# A minibinder interface with a DNA primase/polymerase domain protein

The target is a DNA primase/polymerase bifunctional N-terminal domain-containing protein from Pseudonocardiaceae.

Target sequence: MSVDHDLGTKRPTSTPVDYRRTFGWPVHWRNGTLNFVIGAGIGAVAVPRARAEQVLENLARQGCRGPALSVPTKHGSVVIFLVEADILGSDAEFLPRDVRVLTAGTSIPMPGTHGPADLARWIVPPDPQQRWLPSLTAVLAAIRSAGRYR

Starting minibinder sequence: SGEEREEEEKIKLLSVEVTGENEEESLDEIEKLVIRAARRKGYNLARARRVYRRIIKFYKDQPFIN

Predicted complex (target, then binder):
């Protein structure tokens, strides 16, 4: 039996998560990446990495923490907050222009169980023991409270 | 070959590490950092560029910001 004492393995690995079984999330493989297509009452709000720390602090203060993941983009990383959304997906007024409420049908790359090439990572991982998502309204309020910064 | 596959896995690990250390940079700027790191490790640079570009292809097309 080979020894598994790899203290200081060269890189962190994604935590294996069975998103469909544990949370009921519709995930699928696409181009070697595990993807979640938002919809069916689950939405997402994308915030540039630079704003995300203040948004996370506001959410914690309000008792509204939920899953948040970092995803690289061609313009730098964004943080995507998963939310419980209404069916019609109304946009809140007065959001910063670099914040986007993602439309139903958008694919979000999820940290997977299979590859070291999984560039998405959880900043706040989903909690199998607390599966509720914060409301879109609560997350938008946290973003507005942080929006006085650019 | 097995050696080429092994080097590709090392390049994948390197790419994940460099990307995570440079979250403020665009994926195109991170490519330069990955190639620089691959050179220091003695990896084939054309292979490193190809592997990195394959990894980021999905992410470059995502419209998460304006």
């Amino acid at each position: 039996m080979s020894v598994d004492h790899d203290l200081g393995t060269k890189r962190p690995t994604s935590t294996p998560v069975d998103y469909r079984r544990t949370f009921g999330w519709p995930v699928h493989w696409r181009n070697g990446t595990l993807n979640f297509v938002i919809g069916a009452g689950i939405g997402a709000v994308a915030v540039p990495r630079a704003r995300a720390e203040q948004v996370l602090e506001n959410l914690a203060r309000q008792g509204c923490r939920g899953p948040a993941l970092s995803v690289p983009t061609k313009h730098g990383s964004v943080v995507i907050f998963l939310v419980e959304a209404d069916i019609l997906g109304s946009d809140a007024e007065f959001l910063p222009r670099d914040v986007r409420v993602l439309t139903a049908g958008t694919s979000i790359p999820m940290p997977g169980t299979h590859g070291p090439a999984d560039l998405a990572r959880w900043i706040v991982p989903p909690d199998p023991q607390q599966r509720w998502l914060p409301s879109l309204t609560a997350v938008l309020a946290a973003i507005r409270s942080a929006g006085r910064y650019r | 070959s097995g050696e080429e596959r092994e080097e590709e896995e090392k390049i994948k690990l390197l790419s994940v590490e460099v990307t995570g250390e440079n979250e403020e940079e665009s994926l195109d700027e991170i490519e330069k950092l990955v190639i620089r790191a691959a050179r220091r490790k003695g990896y084939n640079l054309a292979r490193a560029r190809r592997v990195y570009r394959r990894i980021i292809k999905f992410y470059k097309d995502q419209p998460f910001i304006n």

All structures and binding changes here are computational predictions, not measurements.

## Helix 1 and the C-terminal loop

Introduced into the starting binder, T19V/I65L produces a predicted gain in binding. Val19 rests against target Pro72 and Leu119 as threonine did, with a methyl replacing the hydroxyl beside these nonpolar partners. In the C-terminal loop, position 65 moves from target His75 to Val78. Both changes plausibly improve the hydrophobic match, though neither is isolated. Both carry forward.

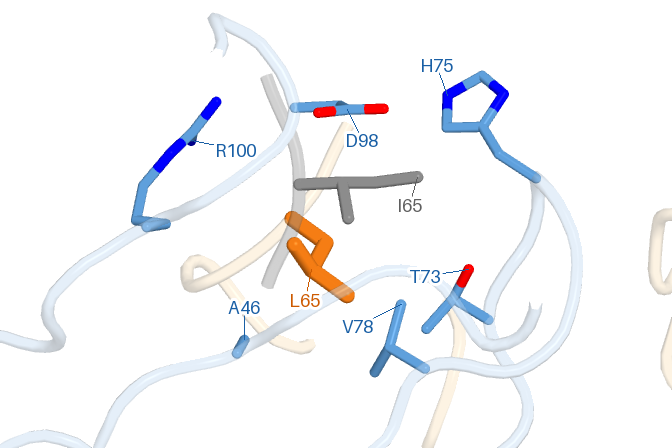
I65L near target His75 and Val78, with the old side chain gray, the new one orange and target residues blue. In every panel, a dashed line is a polar contact in that particular model; only those that persist from model to model count as bonds in the text.

The mutant carrying K60R/F64Y roughly matches the best design so far in modelled binding. Tyr64 keeps phenylalanine's partners, including target Val71, Ile80 and Leu102, and adds Val78, Ile108 and a hydrogen bond to the Ser107 backbone. In helix 3, Arg60 only grazes target Lys74, which lysine lay against. Gains and losses may cancel, and neither mutation is kept.

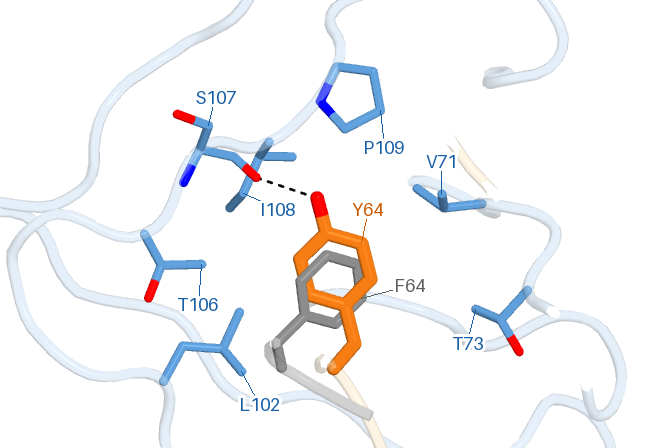
F64Y among target Val71, Leu102, Ser107 and Pro109.

With F64D/N66L on the binder, predicted binding is down against the best design so far. Asp64 retains target Thr106 but loses Val71, Ile80, Leu102 and Pro109. Leu66 settles against target Thr73, Lys74 and His75, and both new residues form backbone hydrogen bonds to target Arg100. These gains apparently cannot offset replacing a ring with a short, charged group at a hydrophobic patch. The pair is dropped.

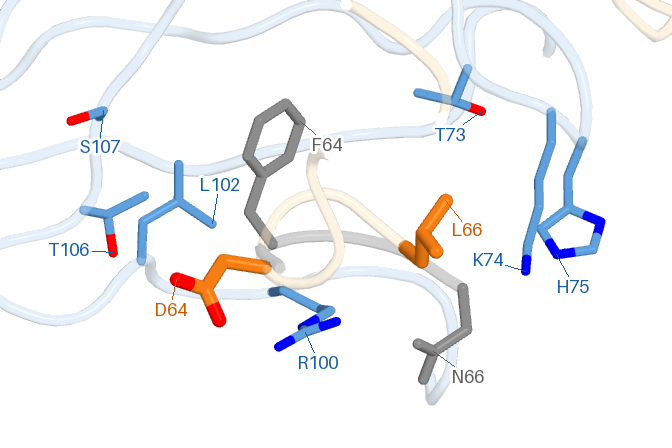
F64D/N66L with target Lys74, His75, Arg100 and Thr106.

## The helices around target Pro72 and Leu119

For this binder, L27W/N66Y is predicted to hinder binding severely. Beforehand, Leu27 in helix 2 lies against target Pro72 and Thr73, while the binder's Asn66 makes only glancing contact. The mutant cannot be placed reliably, so there are no new contacts to interpret. Tryptophan may fit poorly at position 27, but either mutation could be responsible. Neither is retained.

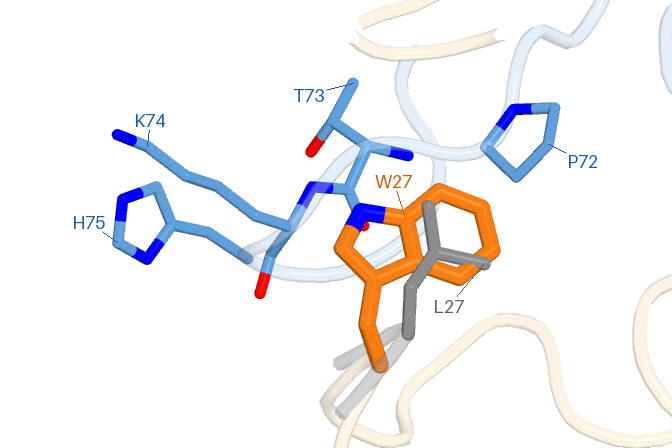
L27W laid onto the earlier pose, beside target Pro72, Thr73 and Lys74.

V16Y/Y59F lowers computed affinity and is not kept. In helix 3, Phe59 touches more of the target than tyrosine did, but lacks its hydrogen bond to the target Leu119 backbone. In helix 1, Tyr16 trades valine's contacts with target Pro116 and Ala117 for Asp118 and a hydrogen bond to the Gly115 backbone. The missing hydroxyl at 59 or the extra bulk at 16 could explain the decline.

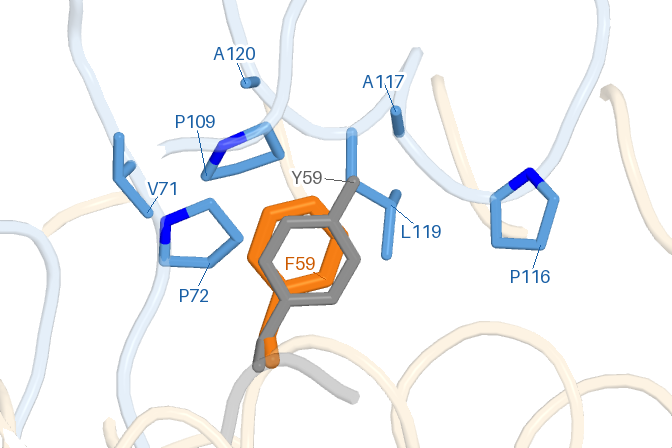
Y59F among target Val71, Pro72, Pro109 and Leu119.

Introduced into the best design so far, L27Y/L65M produces a large predicted loss in binding. The original leucines meet target Pro72 and Thr73 from position 27, and Val78 from position 65. No dependable complex emerges for the mutant, which is discarded. Another large ring at 27 raises suspicion about shape there, although Met65 may contribute.

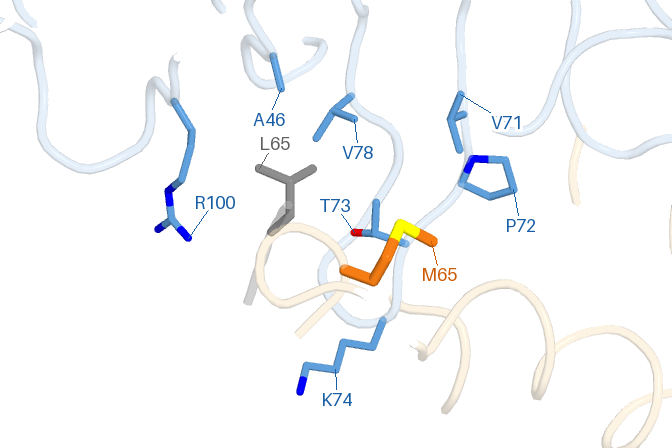
L65M laid onto the earlier pose, near target Thr73, Val78 and Arg100.

The mutant carrying G20H/F58P outperforms the best design so far in modelled binding. Where Gly20 of helix 1 had no consistent partner, His20 hydrogen-bonds to the target Leu119 backbone and leans on Arg121. In helix 3, Pro58 keeps phenylalanine's contact with target Thr33 and exchanges Pro109 for Asn31. Histidine's added reach is an appealing explanation, but proline could also help by reshaping the helix. Both carry forward.

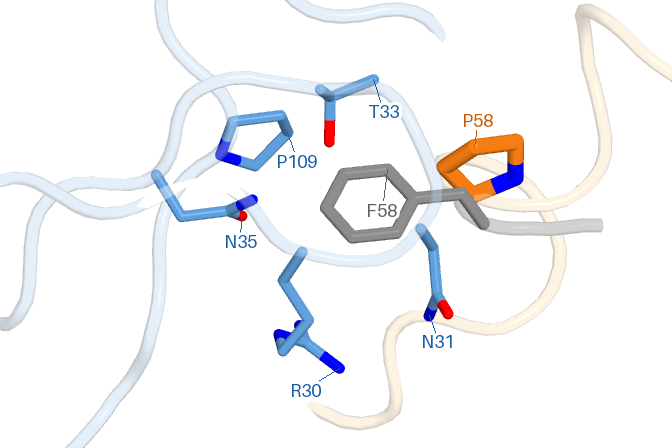
F58P with target Asn31, Thr33 and Pro109.

With L27V/K60R, predicted binding is about flat against the best design so far. The smaller Val27 meets target Pro72 and Thr73 instead of Thr73 and Lys74, and its backbone pairing shifts from Lys74 to Thr73. Arg60 largely releases target Lys74, while binder Ser26 picks it up. This stretch seems able to rearrange around a compact branched residue. Neither mutation is adopted.

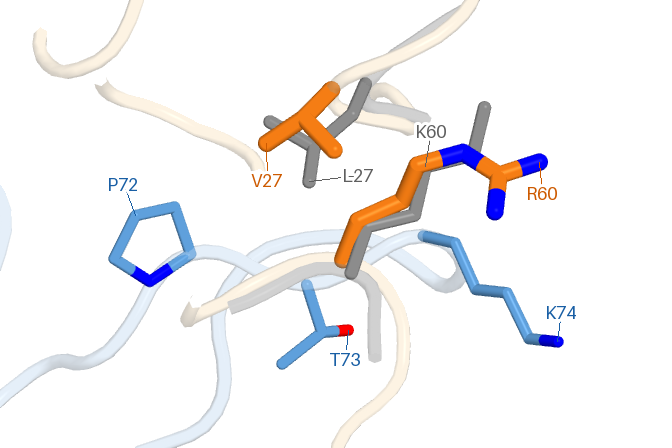
L27V/K60R beside target Pro72, Thr73 and Lys74.

For this binder, S26D/L27M greatly hinders modelled binding and is dropped. Ser26, in the loop before helix 2, only skirted the target, but Leu27 lay against target Thr73 and Lys74 and paired with the Lys74 backbone. The mutant docks differently, and neither new residue holds a consistent contact. The added charge or the loss of leucine's branched shape may unsettle this junction.

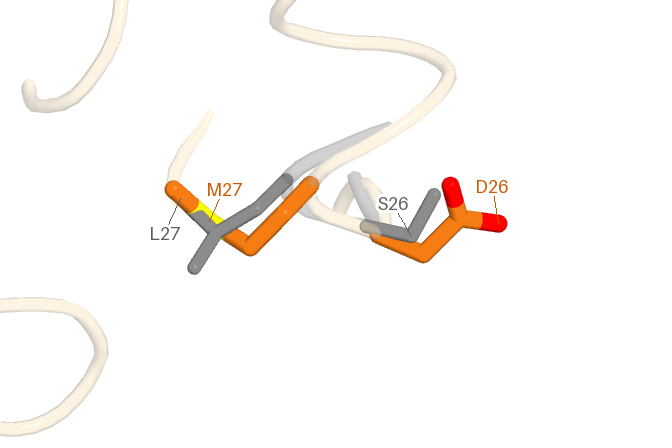
S26D/L27M, with the earlier binder laid onto the mutant's pose.

## Along the target's Ser107 strand and Pro116 loop

H20Y/Q62Y lowers predicted affinity. Tyr20 stays against target Arg121, but its hydrogen bond goes to the backbone of Asp118 rather than Leu119. In the C-terminal loop, Tyr62 replaces glutamine's bond to the target Pro72 backbone with bonds to Thr33 and Asn35. Binder Lys60 and Leu65 also lose contacts, suggesting that the larger rings find partners at the expense of other positions. Neither is kept.

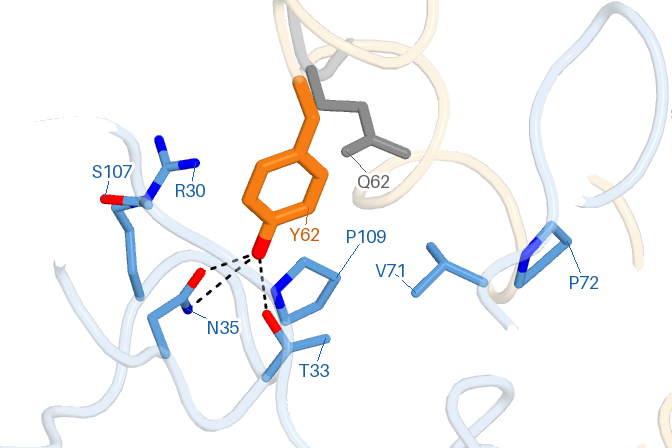
Q62Y with target Thr33, Asn35, Pro72 and Ser107.

Added to the best design so far, L13K/E25Q produces essentially no net change in computed binding. Lys13 in helix 1 gives up leucine's contact with target Pro116, and loop position 25 remains at the fringe, near target Gly76. Both positions appear peripheral, and the design continues without these mutations.

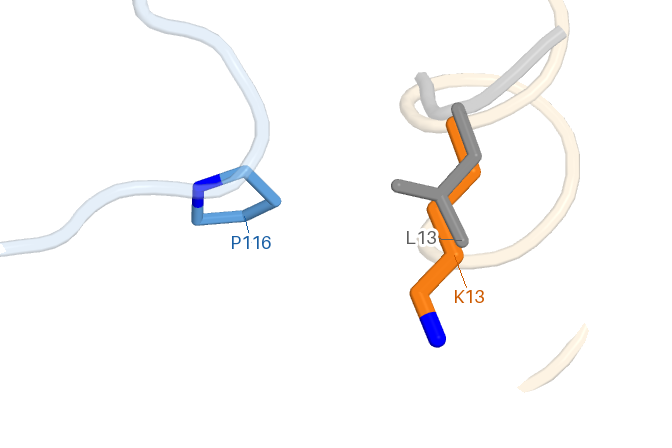
L13K and target Pro116.

The mutant carrying E24L/F64Y is predicted to bind better than the best design so far. In the loop after helix 1, Leu24 keeps glutamate's contact with target Ala50 and adds Arg49, perhaps using the nonpolar part of that side chain. Tyr64 keeps target Thr106 and a backbone hydrogen bond to Arg100, but loses Leu102, Ser107 and Ile108. The contacts hint at a benefit from Leu24, though it is never tested alone. Both carry forward.

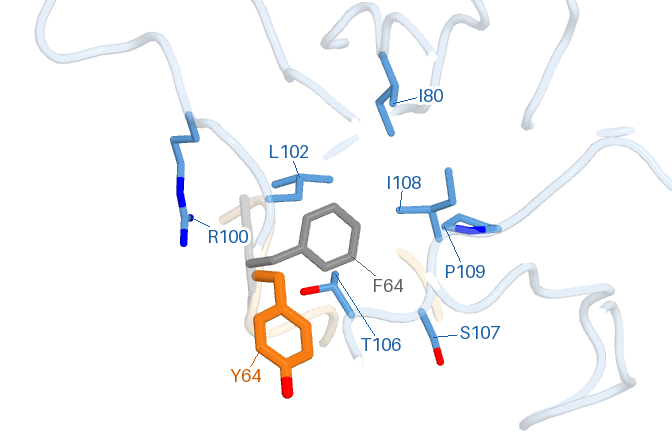
F64Y near target Arg100, Leu102 and Thr106.

With K60R/Q62F on the binder, expected binding stays about level with the best design so far. Phe62 exchanges glutamine's hydrogen bond to the target Ser107 backbone for nonpolar contact with Ile80, Leu102, Ile108 and Pro109. Binder Leu65 leaves target Ile80 and binder Tyr64 changes partners, while Arg60 stays on target Lys74. The ring may simply take over a patch the loop already covers. The pair is not retained.

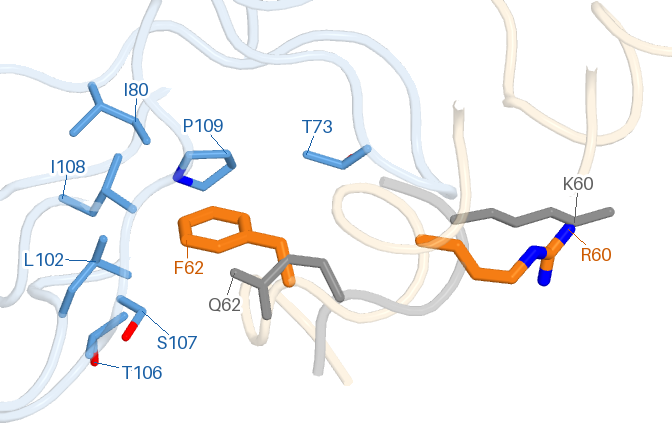
K60R/Q62F with target Ile80, Leu102, Ile108 and Pro109.

For this binder, H20R/L65G hinders predicted binding. Arg20 moves histidine's hydrogen bond from the target Leu119 backbone to that of Asp118 and puts a positive charge beside target Arg121. Gly65 has no side chain to replace leucine against target Ile80 and Leu102. Repulsion and lost hydrophobic contact are both plausible costs, and both mutations are dropped.

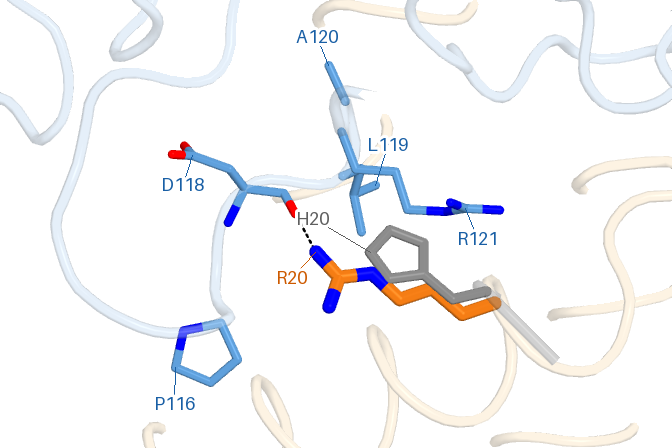
H20R beside target Asp118, Leu119 and Arg121.

## Helix 3 and its neighbours at the interface

I56Q/P58L sharply lowers computed affinity and is discarded. Before mutation, Ile56 only brushes target Leu119, and Pro58 sits against target Thr33. The mutant has no trustworthy placement, so contacts cannot explain the loss. Ile56 might support the binder's own fold, or Pro58 might set the local backbone shape.

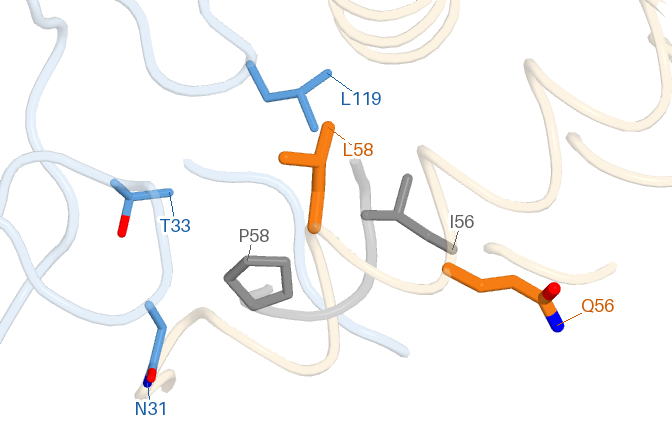
I56Q/P58L laid onto the earlier pose, with target Asn31, Thr33 and Leu119.

Introduced into the best design so far, V16H/Y59I produces a large loss in modelled binding. Ile59 keeps target Val71, Pro72, Pro109 and Leu119, losing only Thr33. His16 leaves target Ala117 and hydrogen-bonds to the Asp118 backbone. Elsewhere, binder Leu27 loses its backbone pairing with target Lys74, and binder Pro58 and Lys60 lose contacts. The new shapes may therefore disturb how the helices sit together on the target. Neither is kept.

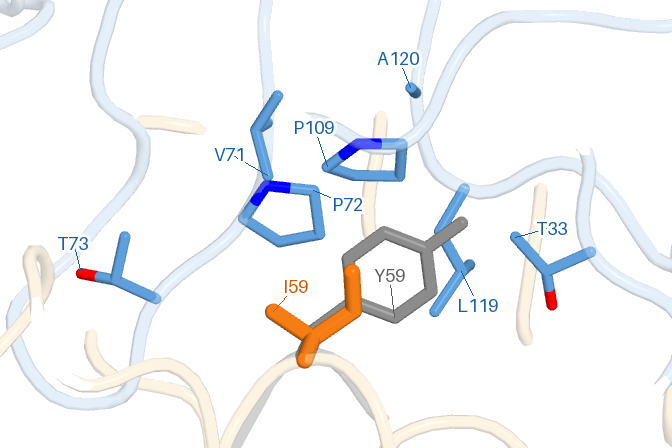
Y59I among target Thr33, Val71, Pro72, Pro109 and Leu119.

The mutant carrying L27F/L65G underperforms the best design so far in predicted binding. Phe27 preserves leucine's contacts and backbone pairing with target Lys74 and adds Pro72, so a ring can be accommodated here. Gly65 again gives up target Ile80 and Leu102, and binder Tyr64 and Asn66 both lose hydrogen bonds. A looser C-terminal loop is a reasonable inference, although a cost from Phe27 remains possible. The pair is dropped.

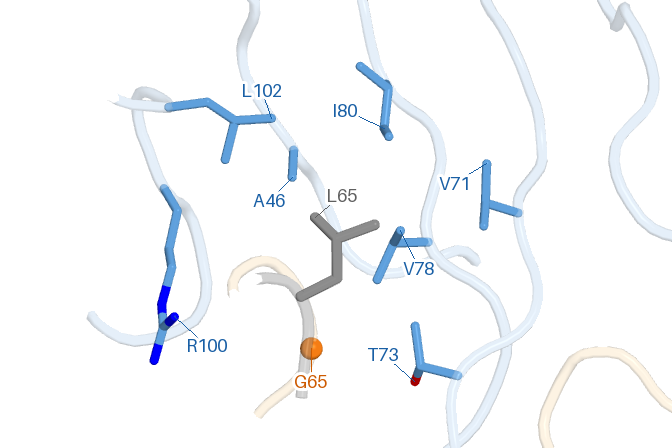
L65G near target Thr73, Ile80, Arg100 and Leu102.

With E25K/Y59R, computed binding is down against the best design so far. Arg59 abandons all of tyrosine's largely nonpolar partners and lies beside the similarly charged target Arg30. Lys25 turns a glancing contact into backbone pairing with target Gly76, and binder Asp61 gains a salt bridge to target Arg30. These additions apparently do not make up for vacating the tyrosine site, and neither mutation is retained.

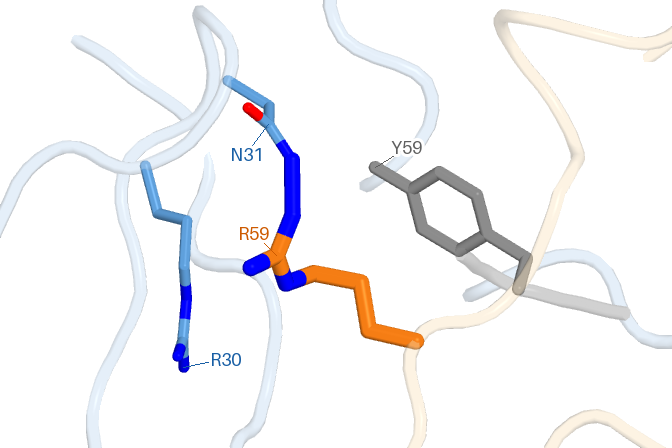
Y59R near target Arg30 and Asn31, with the earlier binder laid onto the mutant's pose.

For this binder, K60R/L65F is expected to hinder binding. Phe65 meets target Pro48 and Val78 instead of Ile80 and Leu102. Arg60 loosens its hold on target Lys74, and binder Asn66 loses its hydrogen bond to that residue's backbone. Because K60R also appears in three roughly neutral mutants, a poor fit for the ring at 65 is the likelier cause, though unproven. Neither is kept.

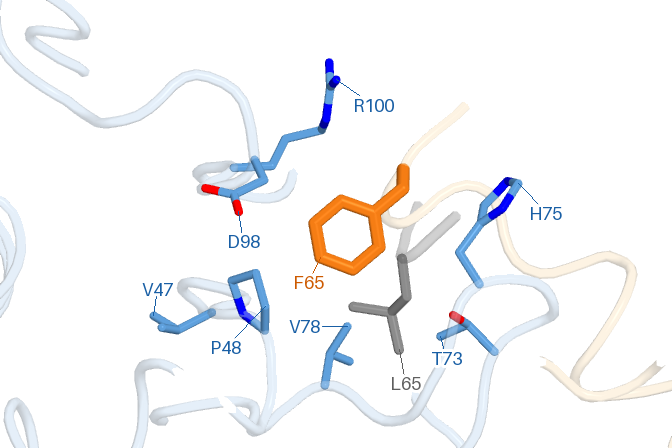
L65F near target Pro48 and Val78, with the earlier binder laid onto the mutant's pose.

## The interface as a whole

The best design overall carries T19V/G20H/E24L/F58P/F64Y/I65L. It is predicted to bind far better than the starting design, and its interface is modelled with confidence.

Final sequence: SGEEREEEEKIKLLSVEVVHENELESLDEIEKLVIRAARRKGYNLARARRVYRRIIKPYKDQPYLN

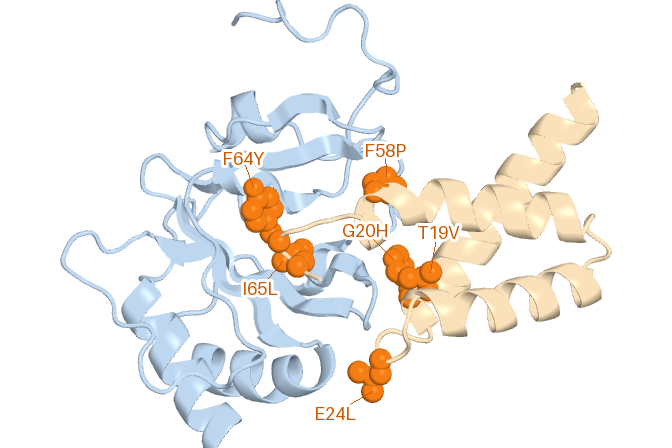
The final complex, with the target pale blue, the binder pale orange and side chains that differ from the start as orange spheres.

The predictions favor nonpolar coverage of target Val71, Pro72, Pro109 and Leu119. Binder Tyr59 spans this patch, supported by Val16, Val19 and Ile55, and every mutant replacing the tyrosine fares worse. Nearby, the favored binder has His20 bonding to the target Leu119 backbone beside Arg121, and Pro58 against target Thr33.

In the loop after helix 1, the binder's acidic Glu23 forms salt bridges with target Arg49 and Arg121, though no mutant tests its importance. Nonpolar Leu24 covers target Arg49 and Ala50. At binder position 27, the predictions favor leucine or valine, with backbone pairing to target Lys74 or Thr73. In the C-terminal loop, they favor an aromatic residue at 64 and leucine at 65, the latter against target Ile80 and Leu102. Binder Gln62, Tyr64 and Asn66 add hydrogen bonds around it.

The predictions discourage tryptophan, tyrosine or methionine at binder position 27, with a milder warning for phenylalanine. They also discourage rings at 16, arginine at 20 or 59, aspartate at 64, glycine or phenylalanine at 65, and the pairs H20Y/Q62Y and I56Q/P58L. Since every mutant changes two positions, these preferences remain inferences. Extra contacts alone are a poor guide on this target, where several mutants gain partners while losing established ones and are predicted to bind no better.